# A minibinder for glycine cleavage system H protein

The target was glycine cleavage system H protein from Legionella pneumophila.

Target sequence: MNDLKFTTTHEWLREDEEEVTVGITDHAQELLGDMVFVELPEIGDEVSAGQELGVVESVKAASDFYAPISGVVTAVNEAVGKNPALVNHDPYHEGWLVKLKPSHPDEIKSLLSDEQYQNEIAEEN

Starting binder sequence: SKIDRYIERIEDAIEELREMGEYEIVEEMRRRFEEAKAIEDKDEKLKRLKAVQRPLALILYYLNQ

Structure prediction before any mutation:
Amino acid sequence: MNDLKFTTTHEWLREDEEEVTVGITDHAQELLGDMVFVELPEIGDEVSAGQELGVVESVKAASDFYAPISGVVTAVNEAVGKNPALVNHDPYHEGWLVKLKPSHPDEIKSLLSDEQYQNEIAEEN
Amino acid sequence: SKIDRYIERIEDAIEELREMGEYEIVEEMRRRFEEAKAIEDKDEKLKRLKAVQRPLALILYYLNQ
């Protein structure tokens, strides 16, 4: 995924003009298992890089997911709220969770590339 | 709003259970849902709505296995 940036906490980020889209990686959904519940933020919420954005809960575990960068929440994926399995089936497209308007766009440059992320998760094993 | 999102999720889940014939579960969950909706404090209301939605999500997950 050469158009994505990644975090060490298994979030992905895609840039689209003045917004970014955030979700959890395919690796993260595999570790967690079948999703049953998601907790998403409010539109208008202001977050700092590394701050909790919400919760994803599978049949096995619940996990916070975090803001990759600082910004203001501009959208949440209501389809995932109604059908959390989208996070399992299509984590990089239909399974997106939150959109942010960056308050510090330069923070994106500090995120992992796809290659760096793949190396990161390979070393975990 | 978050409250509106949770209300819609709960309504959809209860309707799905009703369509499956789970009338006892529906009756209990509607009672809890109405109690949660009646709460005036927004933070407590949201907490109670989450407490209704989470068991509904798990019940539906296991029934649809």

Every structure and change in binding described here was computed, not measured.

## 1. Positions 5, 9 and 54

Replacing the binder's Arg5 with Lys, Arg9 with Gln and Arg54 with Lys was predicted to be neutral for binding. Neither this variant nor the starting design could be placed reliably on the target, and the starting design remained the baseline.

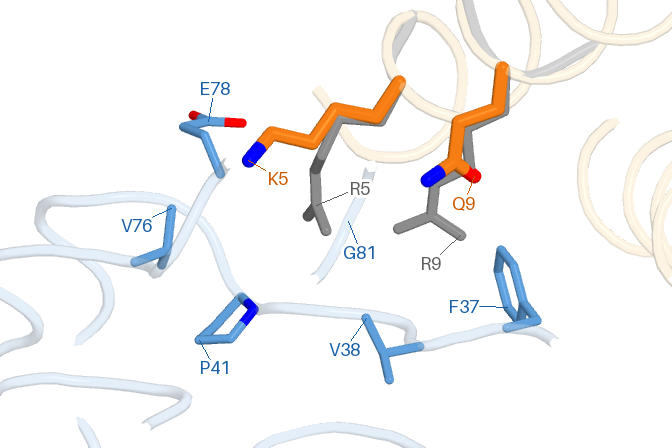
Arg5 to Lys and Arg9 to Gln are overlaid near target Phe37, Pro41 and Glu78, with old side chains gray, new ones orange and target residues blue. The close-ups each come from a single predicted structure, whose polar contacts are dashed; the text counts only contacts that most of the models share.

## 2. Positions 2, 23 and 30

With Lys2 to Arg, Tyr23 to Asp and Arg30 to Glu, predicted affinity stayed as poor as the baseline's. The binder's second helix became more acidic, but no clear binding mode emerged.

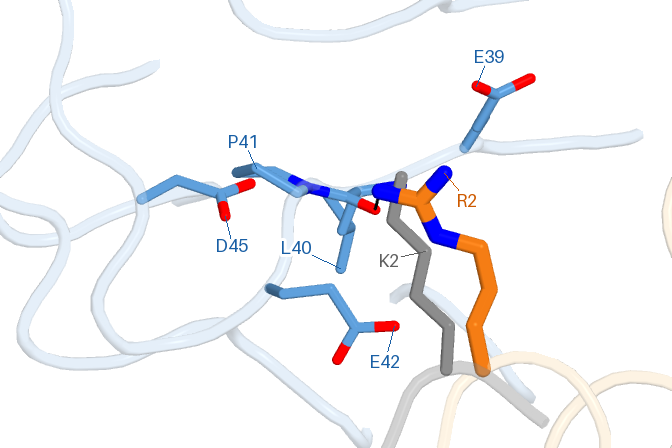
Lys2 to Arg is shown near target Glu39, Glu42 and Asp45.

## 3. Positions 1, 2 and 61

Swapped into the baseline, Ser1 to Lys, Lys2 to Ala and Tyr61 to Lys did not alter modelled binding. Moving one positive charge and adding another left the binder's placement uncertain.

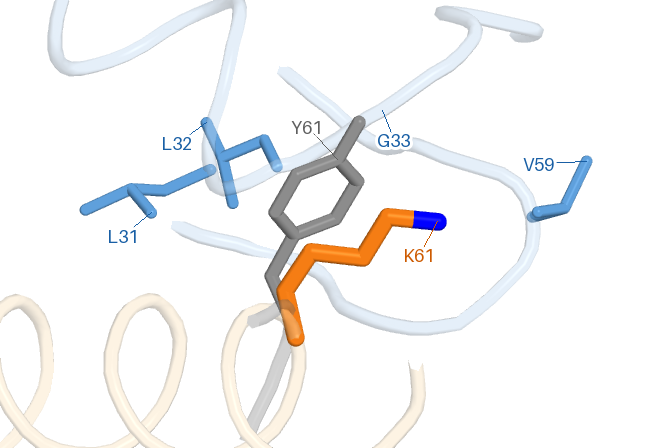
Tyr61 to Lys is overlaid near target Leu31, Leu32 and Val59.

## 4. Positions 6 and 54

For predicted binding, Tyr6 to Leu with Arg54 to Asn was neutral. Removing a ring from the first helix and a charge from the third yielded no interpretable interface, so the baseline stood.

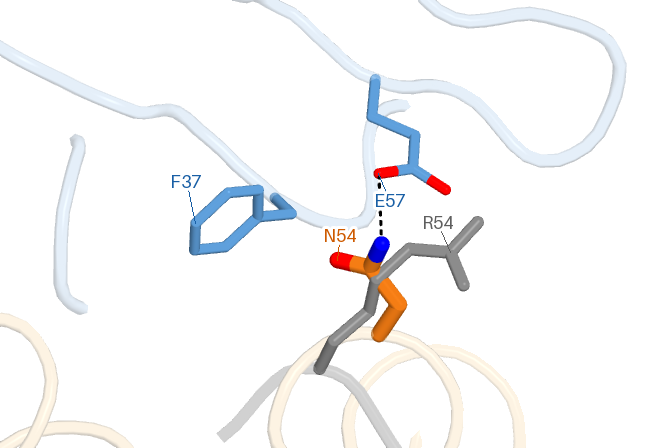
Arg54 to Asn is shown near target Phe37 and Glu57.

## 5. Positions 5, 8 and 9

With Arg5 to Lys, Glu8 to Asp and Arg9 to Gln, computed affinity improved slightly, and this variant became the baseline.

An interface could now be read. The binder's Lys5 hydrogen-bonded to the backbone of target Pro41 and lay against target Glu42, while Gln9 rested on target Phe37. Asp8 made no lasting contact. The other two replacements had brought no gain in variant 1, so shortening residue 8 or retaining Arg54 may have mattered.

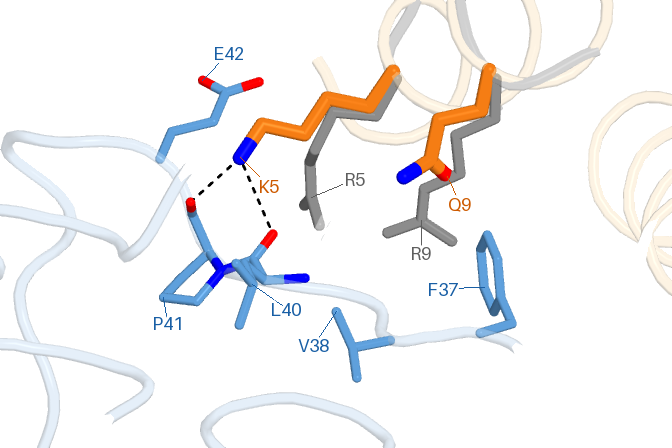
Arg5 to Lys and Arg9 to Gln are overlaid near target Phe37, Pro41 and Glu42.

## 6. Positions 2, 5 and 54

Introduced into the baseline, Lys2 to Ile, Lys5 to Tyr and Arg54 to Tyr impaired predicted binding and were dropped. Lys2 had formed a salt bridge with target Glu39, and Arg54 another with target Glu57. The binder's placement became uncertain, plausibly because an acidic surface had lost three positively charged partners.

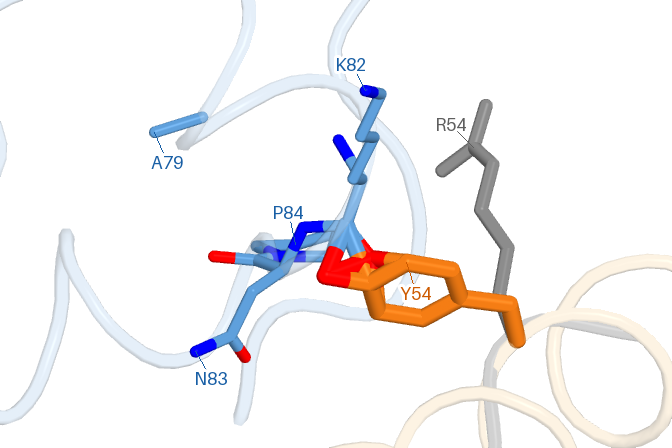
Arg54 to Tyr is overlaid near target Lys82, Asn83 and Pro84.

## 7. Positions 9, 54 and 57

Gln9 to Tyr, Arg54 to Pro and Ala57 to Ser were together detrimental to modelled binding and were not kept. No dependable complex emerged. Proline could not reproduce Arg54's salt bridge or its hydrogen bonds to the target backbone at Ser58 and Val59, and it may have distorted the third helix.

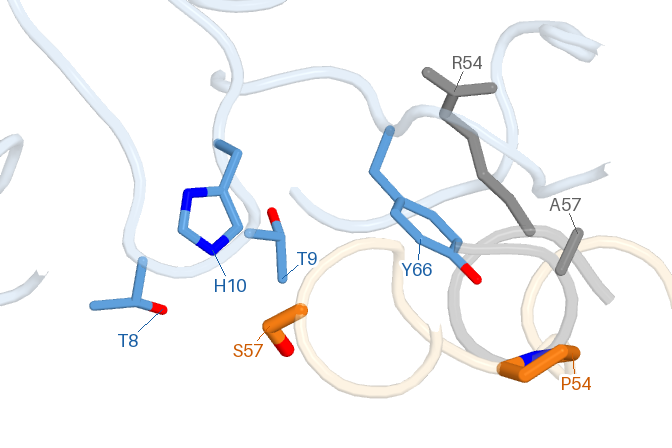
Arg54 to Pro and Ala57 to Ser are overlaid near target Thr9, His10 and Tyr66.

## 8. Positions 5, 9 and 57

With Lys5 to Arg, Gln9 to Tyr and Ala57 to Ser, expected affinity scarcely departed from the baseline, which was retained. The binding geometry was uncertain, so contacts could not explain the result. Two replacements were shared with variant 7, suggesting that proline had contributed to that decline.

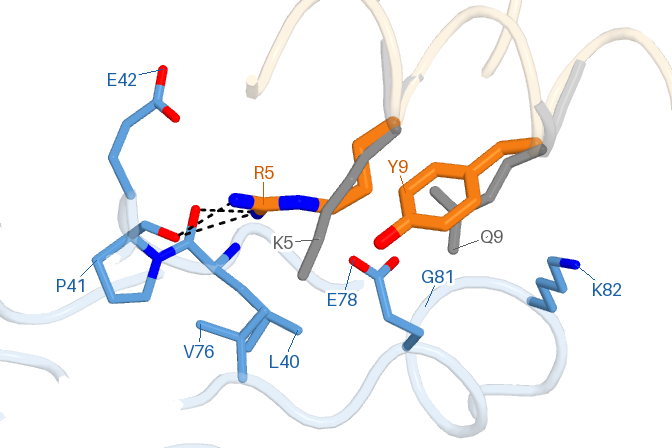
Lys5 to Arg and Gln9 to Tyr are overlaid near target Pro41, Glu42 and Glu78.

## 9. Positions 9, 53 and 54

Swapped into the baseline, Gln9 to Tyr, Gln53 to Arg and Arg54 to Lys greatly boosted predicted binding. All three were carried forward.

Tyr9 and Arg53 both lay against target Phe37, as the glutamines had. Arg53 also formed a salt bridge with target Glu57, whereas Lys54 only grazed that residue and lacked its predecessor's hydrogen bonds to the target backbone. The bridge had thus moved to a position where arginine could both cover a ring and reach a carboxylate. That double role, and tyrosine's broader face, may explain the gain, although neither was isolated.

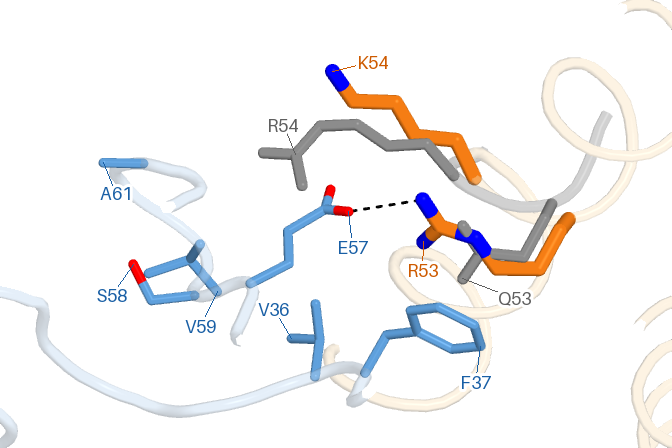
Arg54 to Lys and Gln53 to Arg are shown near target Phe37, Glu57 and Val59.

## 10. Positions 5, 11 and 53

For computed binding, Lys5 to Arg, Glu11 to Asp and Arg53 to Gln were strongly detrimental, and the baseline stood.

Gln53 still touched target Phe37 but could not form the salt bridge to Glu57. The binder's Lys2 shifted toward target Pro41 and Glu42, and target Glu39 lost both that lysine and a hydrogen bond from binder Tyr6. New bridges from Arg5 to target Glu42 and from Asp8 to target Lys82 apparently did not compensate. Residue 11 stayed outside the interface.

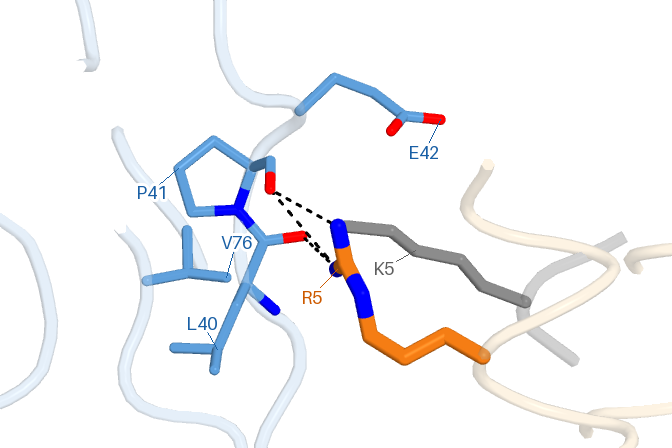
Lys5 to Arg is shown near target Leu40, Pro41 and Glu42.

## 11. Positions 5, 47 and 53

With Lys5 to Arg, Lys47 to Glu and Arg53 to Gln, predicted affinity fell far below the baseline. Arg5 paired with target Glu78 this time, and residue 47 had no regular partner before or after. The bridge to target Glu57 and the bonds to target Glu39 were again lost, suggesting a cause shared with variant 10.

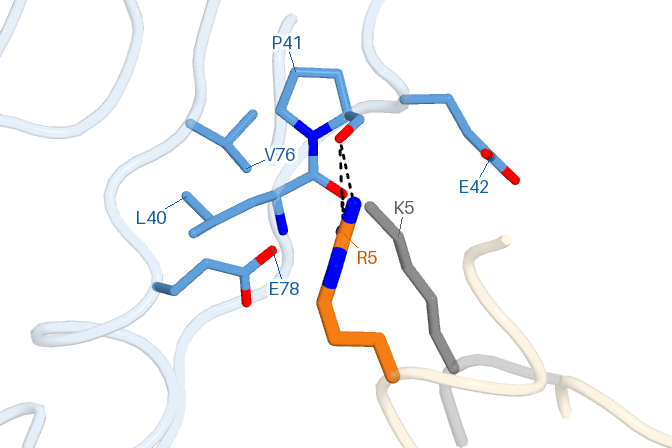
Lys5 to Arg is shown near target Leu40, Pro41 and Glu78.

## 12. Positions 2, 6 and 9

Placed in the baseline, Lys2 to Arg, Tyr6 to Leu and Tyr9 to Arg severely impaired modelled binding. Both tyrosines had rested on target Phe37, and Tyr6 had given target Glu39 a hydrogen bond that leucine's side chain could not supply. Losing the rings may explain why this discarded variant had no well-defined position.

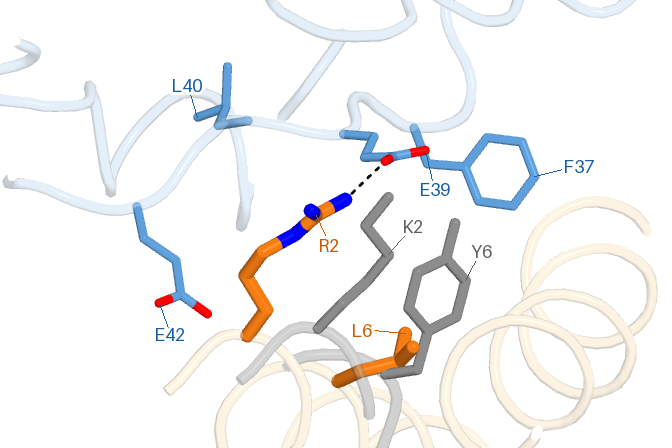
Lys2 to Arg and Tyr6 to Leu are shown near target Phe37, Glu39 and Glu42.

## 13. Positions 6, 53 and 58

Tyr6 to Ala, Arg53 to Tyr and Leu58 to Met were highly detrimental to predicted binding and were set aside. They removed a ring beside target Phe37 and the charge facing target Glu57, and put a more flexible chain where leucine had met target Val36 and Val59. The resulting complex was too uncertain to separate these effects.

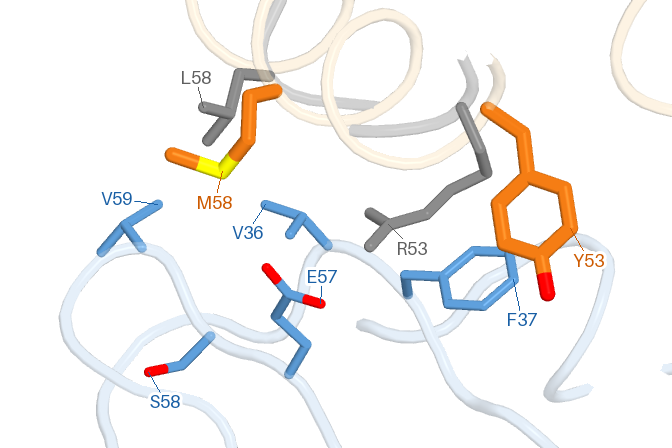
Leu58 to Met and Arg53 to Tyr are shown near target Val36, Phe37, Glu57 and Val59.

## 14. Positions 5, 23 and 57

With Lys5 to Arg, Tyr23 to Asp and Ala57 to Ser, computed affinity improved, giving a new baseline.

Residue 5 stayed against target Glu42 but traded its hydrogen bond to target Pro41 for a salt bridge with target Glu78. Ser57 touched target Val36 as alanine had, and Asp23 lay outside the interface. The new bridge was a plausible contributor. Arg5's presence here also suggested that losing Arg53 had been the main liability in variants 10 and 11.

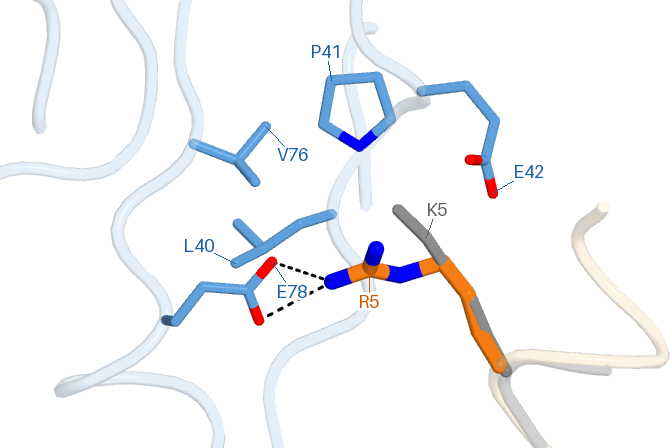
Lys5 to Arg is shown near target Pro41, Glu42 and Glu78.

## 15. Positions 8 and 53

Swapped into the baseline, Asp8 to Glu and Arg53 to Gln sharply impaired predicted binding and were not kept.

The longer Glu8 reached target Lys82 to form a salt bridge, but also approached the like charge of target Glu78, which lost its pairing with binder Arg5. Once more, the bridge to target Glu57 disappeared and binder Lys2 left target Glu39. This recurrence suggested that Arg53 helped position the whole binder, though it was never replaced alone.

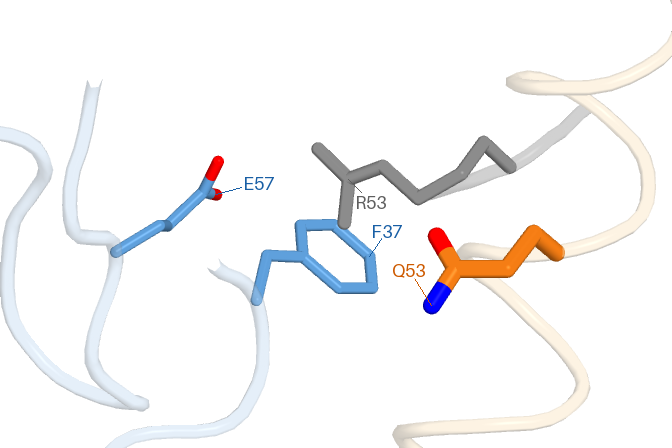
Arg53 to Gln is shown near target Phe37 and Glu57.

## 16. Positions 32 and 40

For modelled binding, Arg32 to Glu with Glu40 to Lys was beneficial, and both entered the baseline. Neither position, in the second helix and a loop respectively, held a steady contact with the target before or after. Contacts therefore did not explain the gain, though an effect on the binder's own fold was possible.

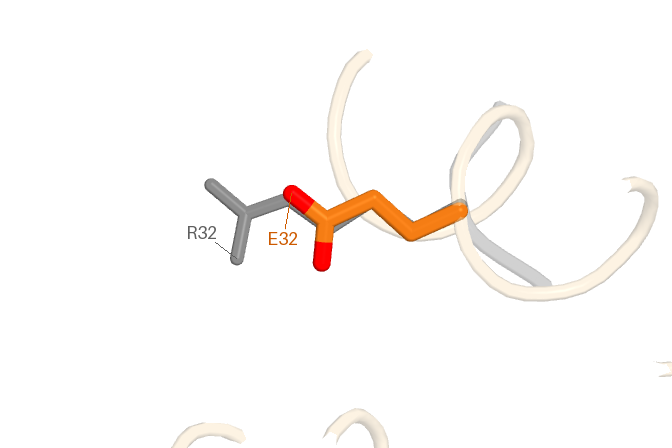
Arg32 to Glu is shown with no target residue close enough to draw.

## 17. Positions 1, 57 and 58

With Ser1 to Asn, Ser57 to Phe and Leu58 to Ile, expected affinity declined from the baseline, which was retained.

Residue 1 still only brushed target Glu42. The bulky Phe57 met target Phe37 instead of Val36, and Ile58 made only glancing contact with the target valines that leucine had covered. Binder Arg5 also lost its bridge to target Glu78. Added bulk and altered branching may have spoiled the third helix's close fit.

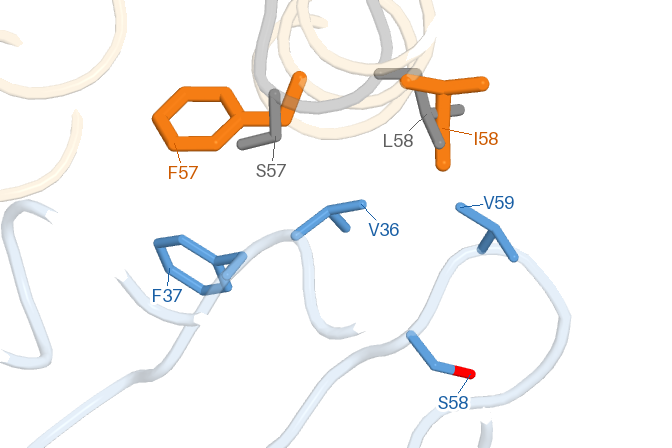
Leu58 to Ile and Ser57 to Phe are shown near target Val36, Phe37 and Val59.

## 18. Positions 2, 57 and 61

Introduced into the baseline, Lys2 to Asn, Ser57 to Phe and Tyr61 to Gln greatly impaired computed binding and were dropped. Tyr61 had hydrogen-bonded to target Asp34 while covering target Val36 and Val59. Losing that ring and the charge facing target Glu39, while enlarging residue 57, may explain why the binder could no longer be placed reliably.

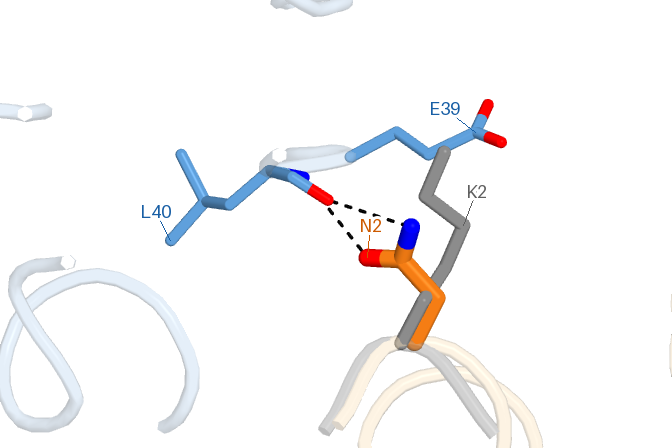
Lys2 to Asn is overlaid near target Glu39 and Leu40.

## 19. Positions 2, 57 and 65

For predicted binding, Lys2 to Asn, Ser57 to Val and Gln65 to Lys were strongly detrimental. No clear binding mode remained. Gln65 had been outside the interface, so likelier causes were the loss of Lys2's bridge to target Glu39 and a branched side chain crowding target Val36.

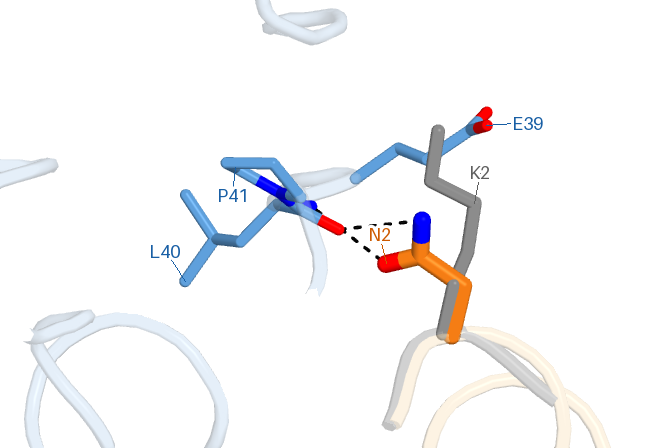
Lys2 to Asn is overlaid near target Glu39, Leu40 and Pro41.

## What the predictions favored

The best design was variant 16, which had a confidently modelled interface and was predicted to bind far better than the starting design.

Final binder sequence: SKIDRYIDYIEDAIEELREMGEDEIVEEMRREFEEAKAIKDKDEKLKRLKAVRKPLSLILYYLNQ

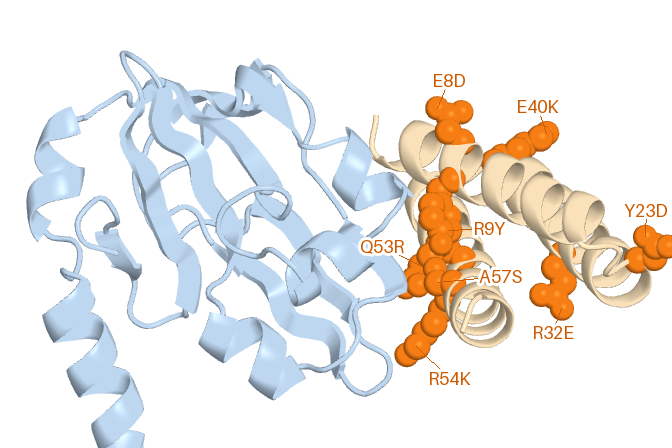
The final complex shows the target in pale blue and the binder in pale orange, with side chains that differ from the start as orange spheres.

The predictions favored a binder whose first and third helices covered the target's hydrophobic Val36, Phe37 and Val59 and paired with the acids around them. On the first helix, this meant positive side chains, Lys2 for target Glu39 and Arg5 for target Glu78, and aromatic Tyr6 and Tyr9 against target Phe37, with Tyr6 also hydrogen-bonding to target Glu39.

On the third helix, the best-supported preference was Arg53, spanning target Phe37 and Glu57, with Lys54 alongside. A small residue at 57, alanine or serine, suited target Val36. Leu58 and Tyr61 covered both target valines, and Tyr61 added a hydrogen bond to target Asp34.

The predictions disfavored variants that removed the charge at binder position 2 or 53, stripped the interface tyrosines, put proline at 54, enlarged residue 57 beyond serine or replaced Leu58. Because replacements always came in groups, each of these preferences remained an inference.